Target, a bacterial addiction module toxin of the HicA family: MKFRQVIEILNEYNITFLRNGKGSHKIYEGTHSGRTWMVVLSYDQLGDDAPKGTLDSIKRQSGIPKRRFRQ

Starting antibody Fv: VH: EVQLVESGGGLVKPGGSLRLSCAASGFTFSDSWMHWVRQAPGKGLEWVSSIQPDGSRTYYADSVKGRFTISRDNSGNSLFLQMNSLRVEDTAVYYCARPKVLTPDDDSLDNSFNWGQGTLVTVSS VL: QSVLTQTPSASGTPGQRVTISCSGSRSNSNLGRIYWFQQFPGAAPQLLIYRNNERASGVPARFSGSKSDTSASLAISGLRSEDEAHYYCAARDLIINRLVFGGGTKVTVL

Predicted starting complex, target first:
């Protein structure tokens, strides 16, 4: 799964780009389910592959149902 | 049924001001990004402004930045566009628009981008 | 800044297939998934396609969307006279959080 696809899913749940962090870190933030979620991604280009371990972390950080990331 | 109803359009002289409203129903307004999109006569769709669900961040096209202000009242299910220092080139039909936003409890994506009927703003001397 | 480019017009006779293109300015643009809107004269735009290729409720199966790395397409198979309209692609810029519209394509049925 590409980081572009990950970010597209995050955006469907209101989690959108906020700012850059240190290094290659990118900060995404948004509110759904009455709670504010912060997701930290590490990528250089949107076309980069997201490692499986990274995807598991994103699922936890975002509060998004895991099934959304298999599509 | 999702409904978006714009109002507040009219005729105004250059340099004047106008406030547009969009009344929303049929969805949880406070969960949605909202947009203003305009269309000049005989022209295409032009994005004008967007606002986050909680109103904390706002976004503007370069052509309107500093003159237009987007705002929302989530308790009253209403979106607003305050337009100051109006120019002839601001003449357009103004639409409010809503892309559907998902929550874990709502997997449906039917009607994932709604439009109002538009309100006409005419800037003419 | 991200831009969506459409050819300004397309035409066909009833029963033909018409394809409309929509491309970003670069292959590595920051644009997300594509919406397609249909607009009849004097009316508001209406959602036709979302997520590149998902039809909105009530949209006939003769409308189909696709996307590659560099461009998106809307195809109308079995063209009908009521398909004569303007068609706009749109996408969210994933980084600056703006909505971007293509310039529109007028489809004429001959």

The site spans a target helix carrying R4, I7, E8, N11, E12 and Y13, a strand carrying T16, F17 and L18, and nearby N14, H32, P65 and R68. Antibody residues are marked heavy or light and numbered sequentially along each chain; all others belong to the target. Every structure here is modeled, and every binding outcome is a prediction from that model, not a measurement. Each design modifies the best so far, the incumbent.

## Design 1: light R33Y

Problem: Light R33, in CDR-L1, forms salt bridges with E8 and E12 but lies near the positive R68. How does tyrosine compare?

Solution: Computed binding goes up, and this design becomes the incumbent. The tyrosine packs against both glutamates and hydrogen-bonds to E8 through its backbone. Packing without repulsion from R68 probably outweighs the lost salt bridges.

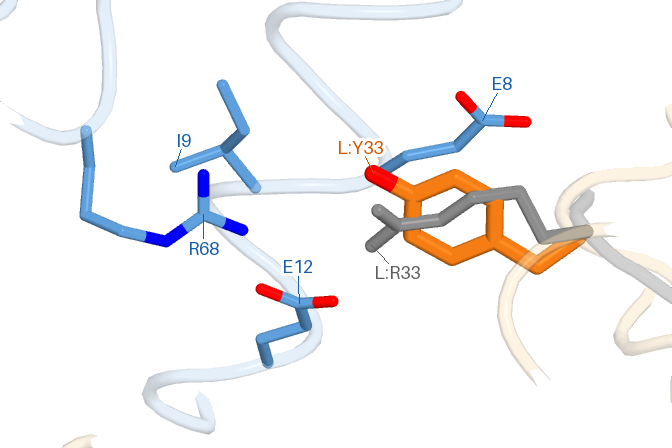
Light R33Y near E8, E12 and R68, with the old side chain gray, the new one orange and target residues blue. Dashes in these pictures mark polar contacts in a single prediction; the text follows the consensus of the predictions, so the two can differ.

## Design 2: heavy L109R

Problem: Heavy L109, in CDR-H3, only grazes E12. What does arginine do here?

Solution: Computed binding hardly moves, so the incumbent stays. The arginine finds no lasting partner: a nearby opposite charge does not guarantee a salt bridge.

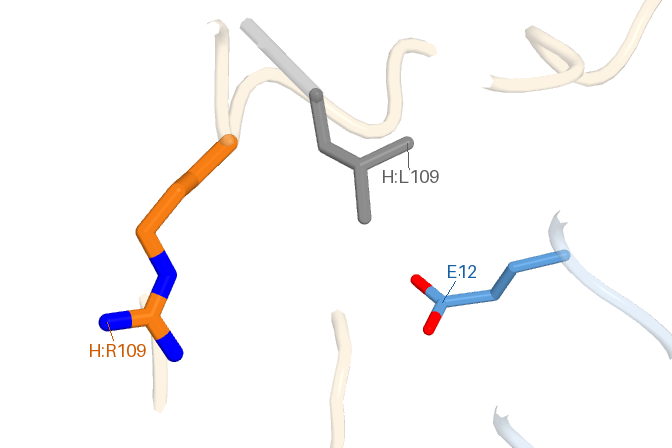
Heavy L109R beside E12.

## Design 3: light R51H and N97F

Problem: Light R51, in CDR-L2, pairs with E12 near R68, while light N97, in CDR-L3, hydrogen-bonds to the F17 backbone. What if they become histidine and phenylalanine?

Solution: Computed binding goes down sharply. The histidine makes a hydrogen bond to E12, the phenylalanine rests on T16, and light R92 loses N11. Giving up a salt bridge and two hydrogen bonds may explain the drop, though neither substitution is isolated.

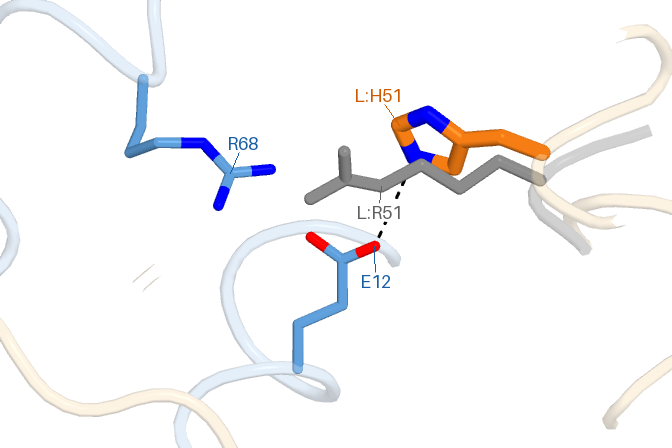
Light R51H with E12 and R68.

## Design 4: light L31R

Problem: Light L31, in CDR-L1, hydrogen-bonds to R4 through its backbone. Does the side chain matter?

Solution: With arginine, computed binding goes down. The backbone bond survives, so the contacts offer no clear explanation; a positive charge near R4 may be unwelcome.

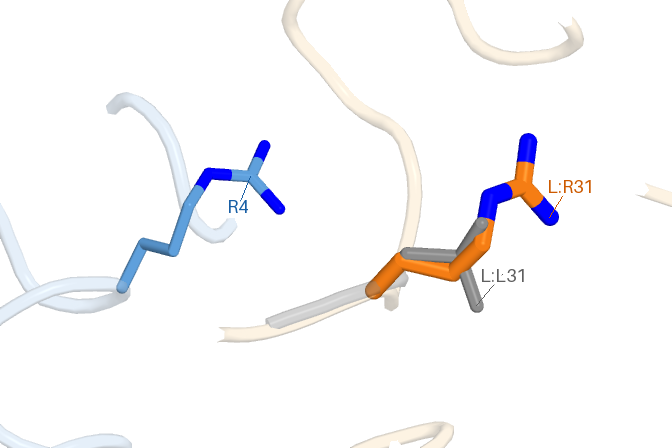
Light L31R beside R4.

## Design 5: light L94S

Problem: Light L94, in CDR-L3, packs against I7. What happens with a small, polar serine?

Solution: Computed binding goes down steeply, and the model cannot place the antibody with confidence. New contacts are therefore unknown, but serine plausibly leaves the hydrophobic I7 poorly covered.

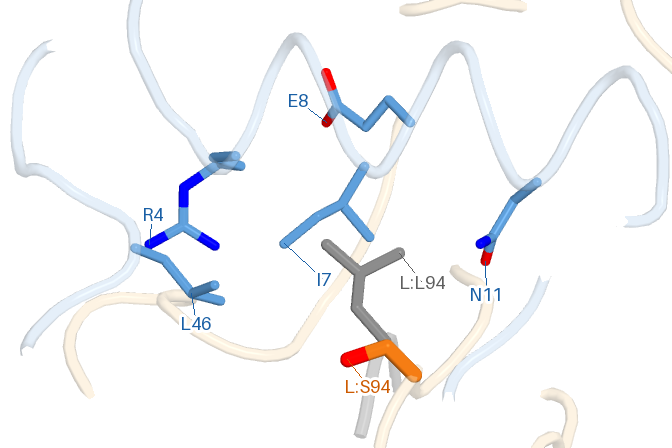
Light L94S, overlaid on the incumbent's pose, near I7, E8 and L46.

## Design 6: light S29W and R92N

Problem: The backbone of light S29 hydrogen-bonds to R4, and light R92, in CDR-L3, hydrogen-bonds to N11. How do tryptophan and asparagine fare in their places?

Solution: The pair sends computed binding far down. The R4 bond remains, but the shorter asparagine makes no stable target contact. Losing N11 is a plausible cause, although the bulky tryptophan may contribute.

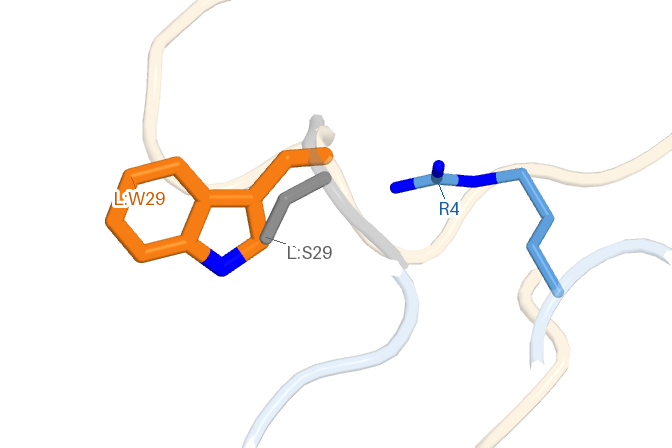
Light S29W beside R4.

## Design 7: heavy D31N and N111I

Problem: In the incumbent, neither heavy D31 in CDR-H1 nor heavy N111 in CDR-H3 holds a consistent target contact. What follows from asparagine and isoleucine here?

Solution: Computed binding goes up, and both substitutions join the incumbent. Neither new residue settles against the target. Heavy L109 now packs on R68, while heavy R57 loses hydrogen bonds to T16 and F17, and heavy D107 loses its salt bridge to R67. These contacts do not explain the gain, and neither substitution can be credited alone.

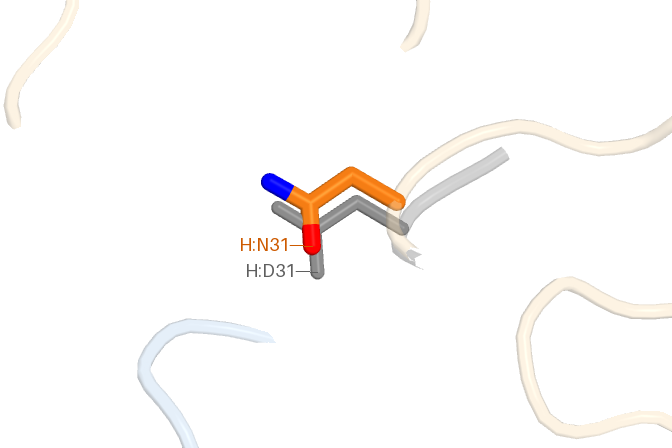
Heavy D31N, with no target residue close enough to draw.

## Design 8: heavy T103R and L109F

Problem: In CDR-H3, heavy T103 brushes Y13 and heavy L109 lies against R68. What do the larger arginine and phenylalanine bring?

Solution: Down goes computed binding. The phenylalanine packs on E12 and Y13, while the arginine has no steady partner. Heavy V101 leaves Y13 and N14, and heavy L102 loses its backbone bond to E12, suggesting a displaced loop.

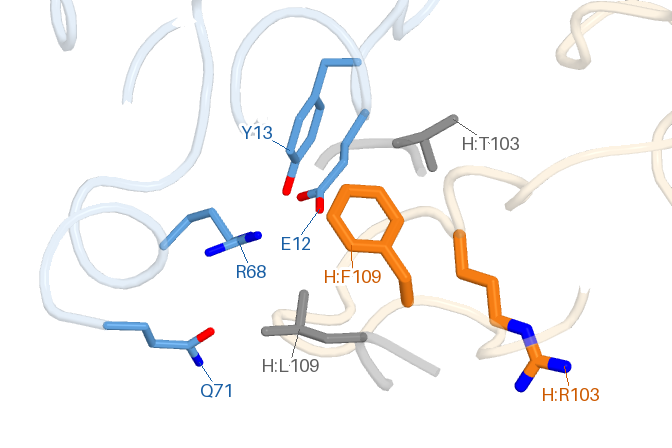
Heavy T103R and L109F with E12, Y13 and R68.

## Design 9: heavy P53H

Problem: Heavy P53, in CDR-H2, rests on N14. What changes with histidine, which can hydrogen-bond?

Solution: Computed binding stays level, and the proline is kept. Histidine bonds to N14 and T31 and packs on T31, but these bonds may merely replace ones made with water.

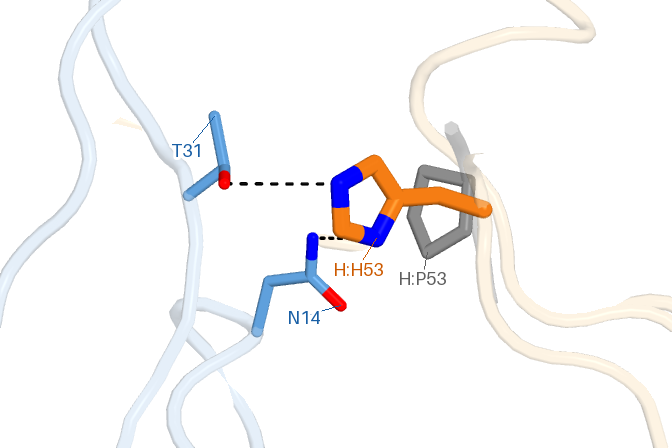
Heavy P53H with N14 and T31.

## Design 10: heavy L109P

Problem: Heavy L109 packs against R68. How does a rigid proline compare?

Solution: There is no real change in computed binding, and leucine stays. Proline also packs on R68, so this contact apparently does not require leucine.

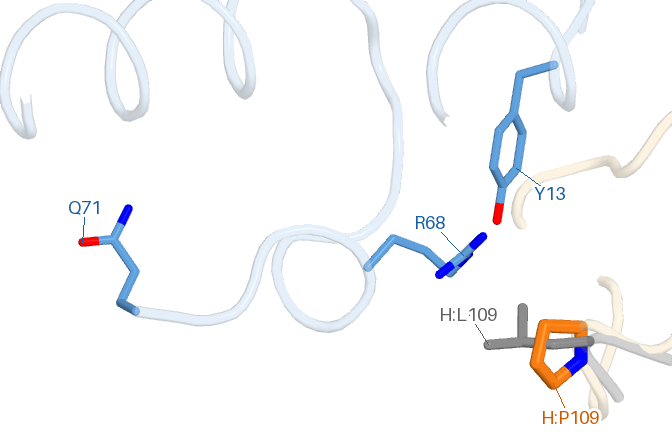
Heavy L109P near Y13 and R68.

## Design 11: heavy P53E

Problem: Heavy P53 still lies against N14. What about a negatively charged glutamate?

Solution: Computed binding holds steady, as does the incumbent. Glutamate packs on N14 and T31 and hydrogen-bonds to T31, while heavy W33 loses its bond to N14. As with histidine, the cost of shedding water may offset the new bonds.

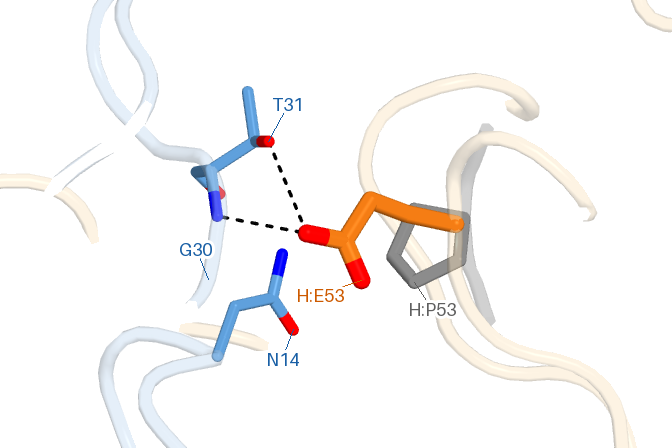
Heavy P53E with N14, G30 and T31.

## Design 12: heavy L102Y and light R92K

Problem: Heavy L102 packs on E12 and Y13 and shares a backbone-to-backbone hydrogen bond with E12; light R92 bonds to N11. What do tyrosine and lysine do in these positions?

Solution: Computed binding goes down. Lysine preserves the N11 bond, but tyrosine keeps only the Y13 packing, and heavy V101 and P104 both come off Y13. A disturbed CDR-H3 seems the likelier cause, though the substitutions are not tested separately.

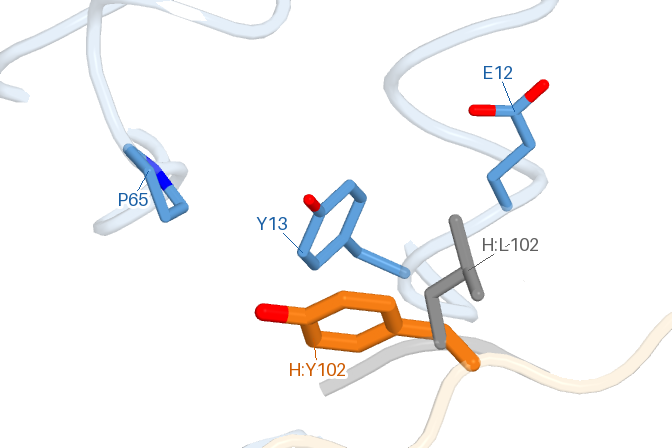
Heavy L102Y with E12, Y13 and P65.

## Design 13: light Y33D and L94I

Problem: Light Y33 packs on E8 and E12 and, in this incumbent, hydrogen-bonds to R68; light L94 covers I7 and E8. What results from aspartate and isoleucine?

Solution: Together they bring computed binding down. Isoleucine retains I7 and reaches L46, while aspartate loses the R68 bond and puts negative charge beside both glutamates. That repulsion is the likely culprit, though isoleucine may share the blame.

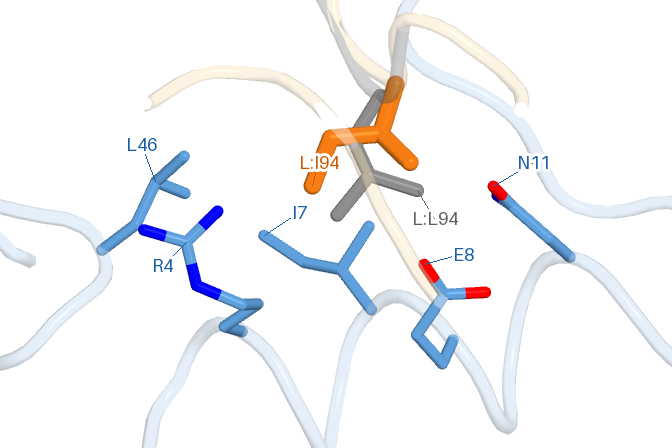
Light L94I near I7, E8 and L46.

## Design 14: heavy T103Y

Problem: Heavy T103 makes only glancing contact with Y13. What does an aromatic ring do here?

Solution: Computed binding goes down by a wide margin. The tyrosine gains no firm contact, heavy V101 leaves Y13 and N14, and the backbone bond from heavy L102 to E12 disappears. The same losses accompany arginine in design 8, so bulk here probably unseats the loop.

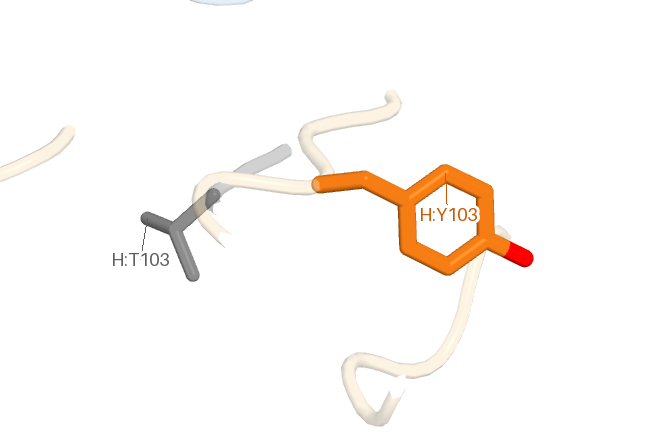
Heavy T103Y, with the incumbent overlaid on the new pose and no target residue near enough to draw.

## Design 15: heavy P104A

Problem: Heavy P104, in CDR-H3, nestles against Y13, H32 and P65. How does alanine fare?

Solution: Computed binding is essentially unchanged, so proline remains. Alanine keeps P65, and its backbone, which unlike proline's has an NH, hydrogen-bonds to S33. That may compensate for the lost packing.

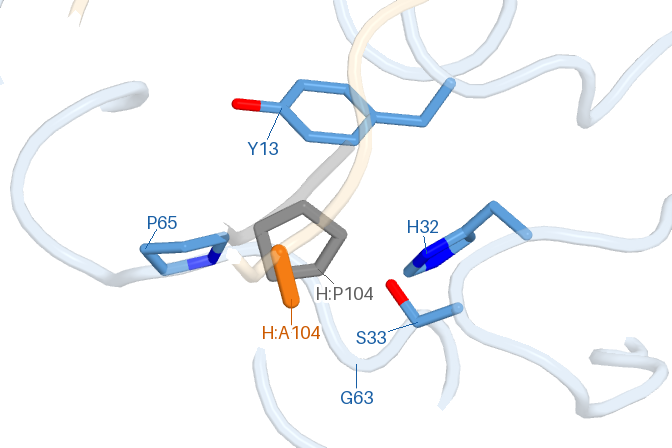
Heavy P104A with Y13, H32, S33 and P65.

## What the target wants

Design 7 is the best overall, carrying light R33Y with heavy D31N and N111I. Its computed binding exceeds that of the starting antibody, and its interface is modeled with confidence.

Final sequence: VH: EVQLVESGGGLVKPGGSLRLSCAASGFTFSNSWMHWVRQAPGKGLEWVSSIQPDGSRTYYADSVKGRFTISRDNSGNSLFLQMNSLRVEDTAVYYCARPKVLTPDDDSLDISFNWGQGTLVTVSS VL: QSVLTQTPSASGTPGQRVTISCSGSRSNSNLGYIYWFQQFPGAAPQLLIYRNNERASGVPARFSGSKSDTSASLAISGLRSEDEAHYYCAARDLIINRLVFGGGTKVTVL

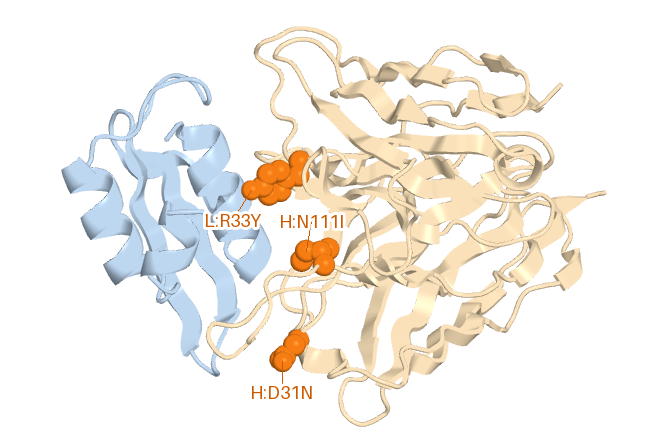
The final complex, with the target pale blue, the antibody pale orange and side chains changed from the start as orange spheres.

In the light chain, the predictions favor a neutral aromatic at 33, against E8, E12 and R68, and a hydrophobic residue at 94, over I7. Less certainly, since the evidence comes from paired substitutions, they favor a long hydrogen-bond donor at 92 for N11, arginine at 51 for E12, and asparagine at 97 for the F17 backbone.

In the heavy chain, they favor keeping V101 and L102 seated along E12, Y13 and N14, with a small residue such as threonine at 103. Heavy N31 and I111 help as a pair, for unclear reasons, while 53, 104 and 109 tolerate the single substitutions tried without benefit.

The predictions argue against bulk at heavy 103, serine at light 94, arginine at light 31 and, probably, negative charge at light 33.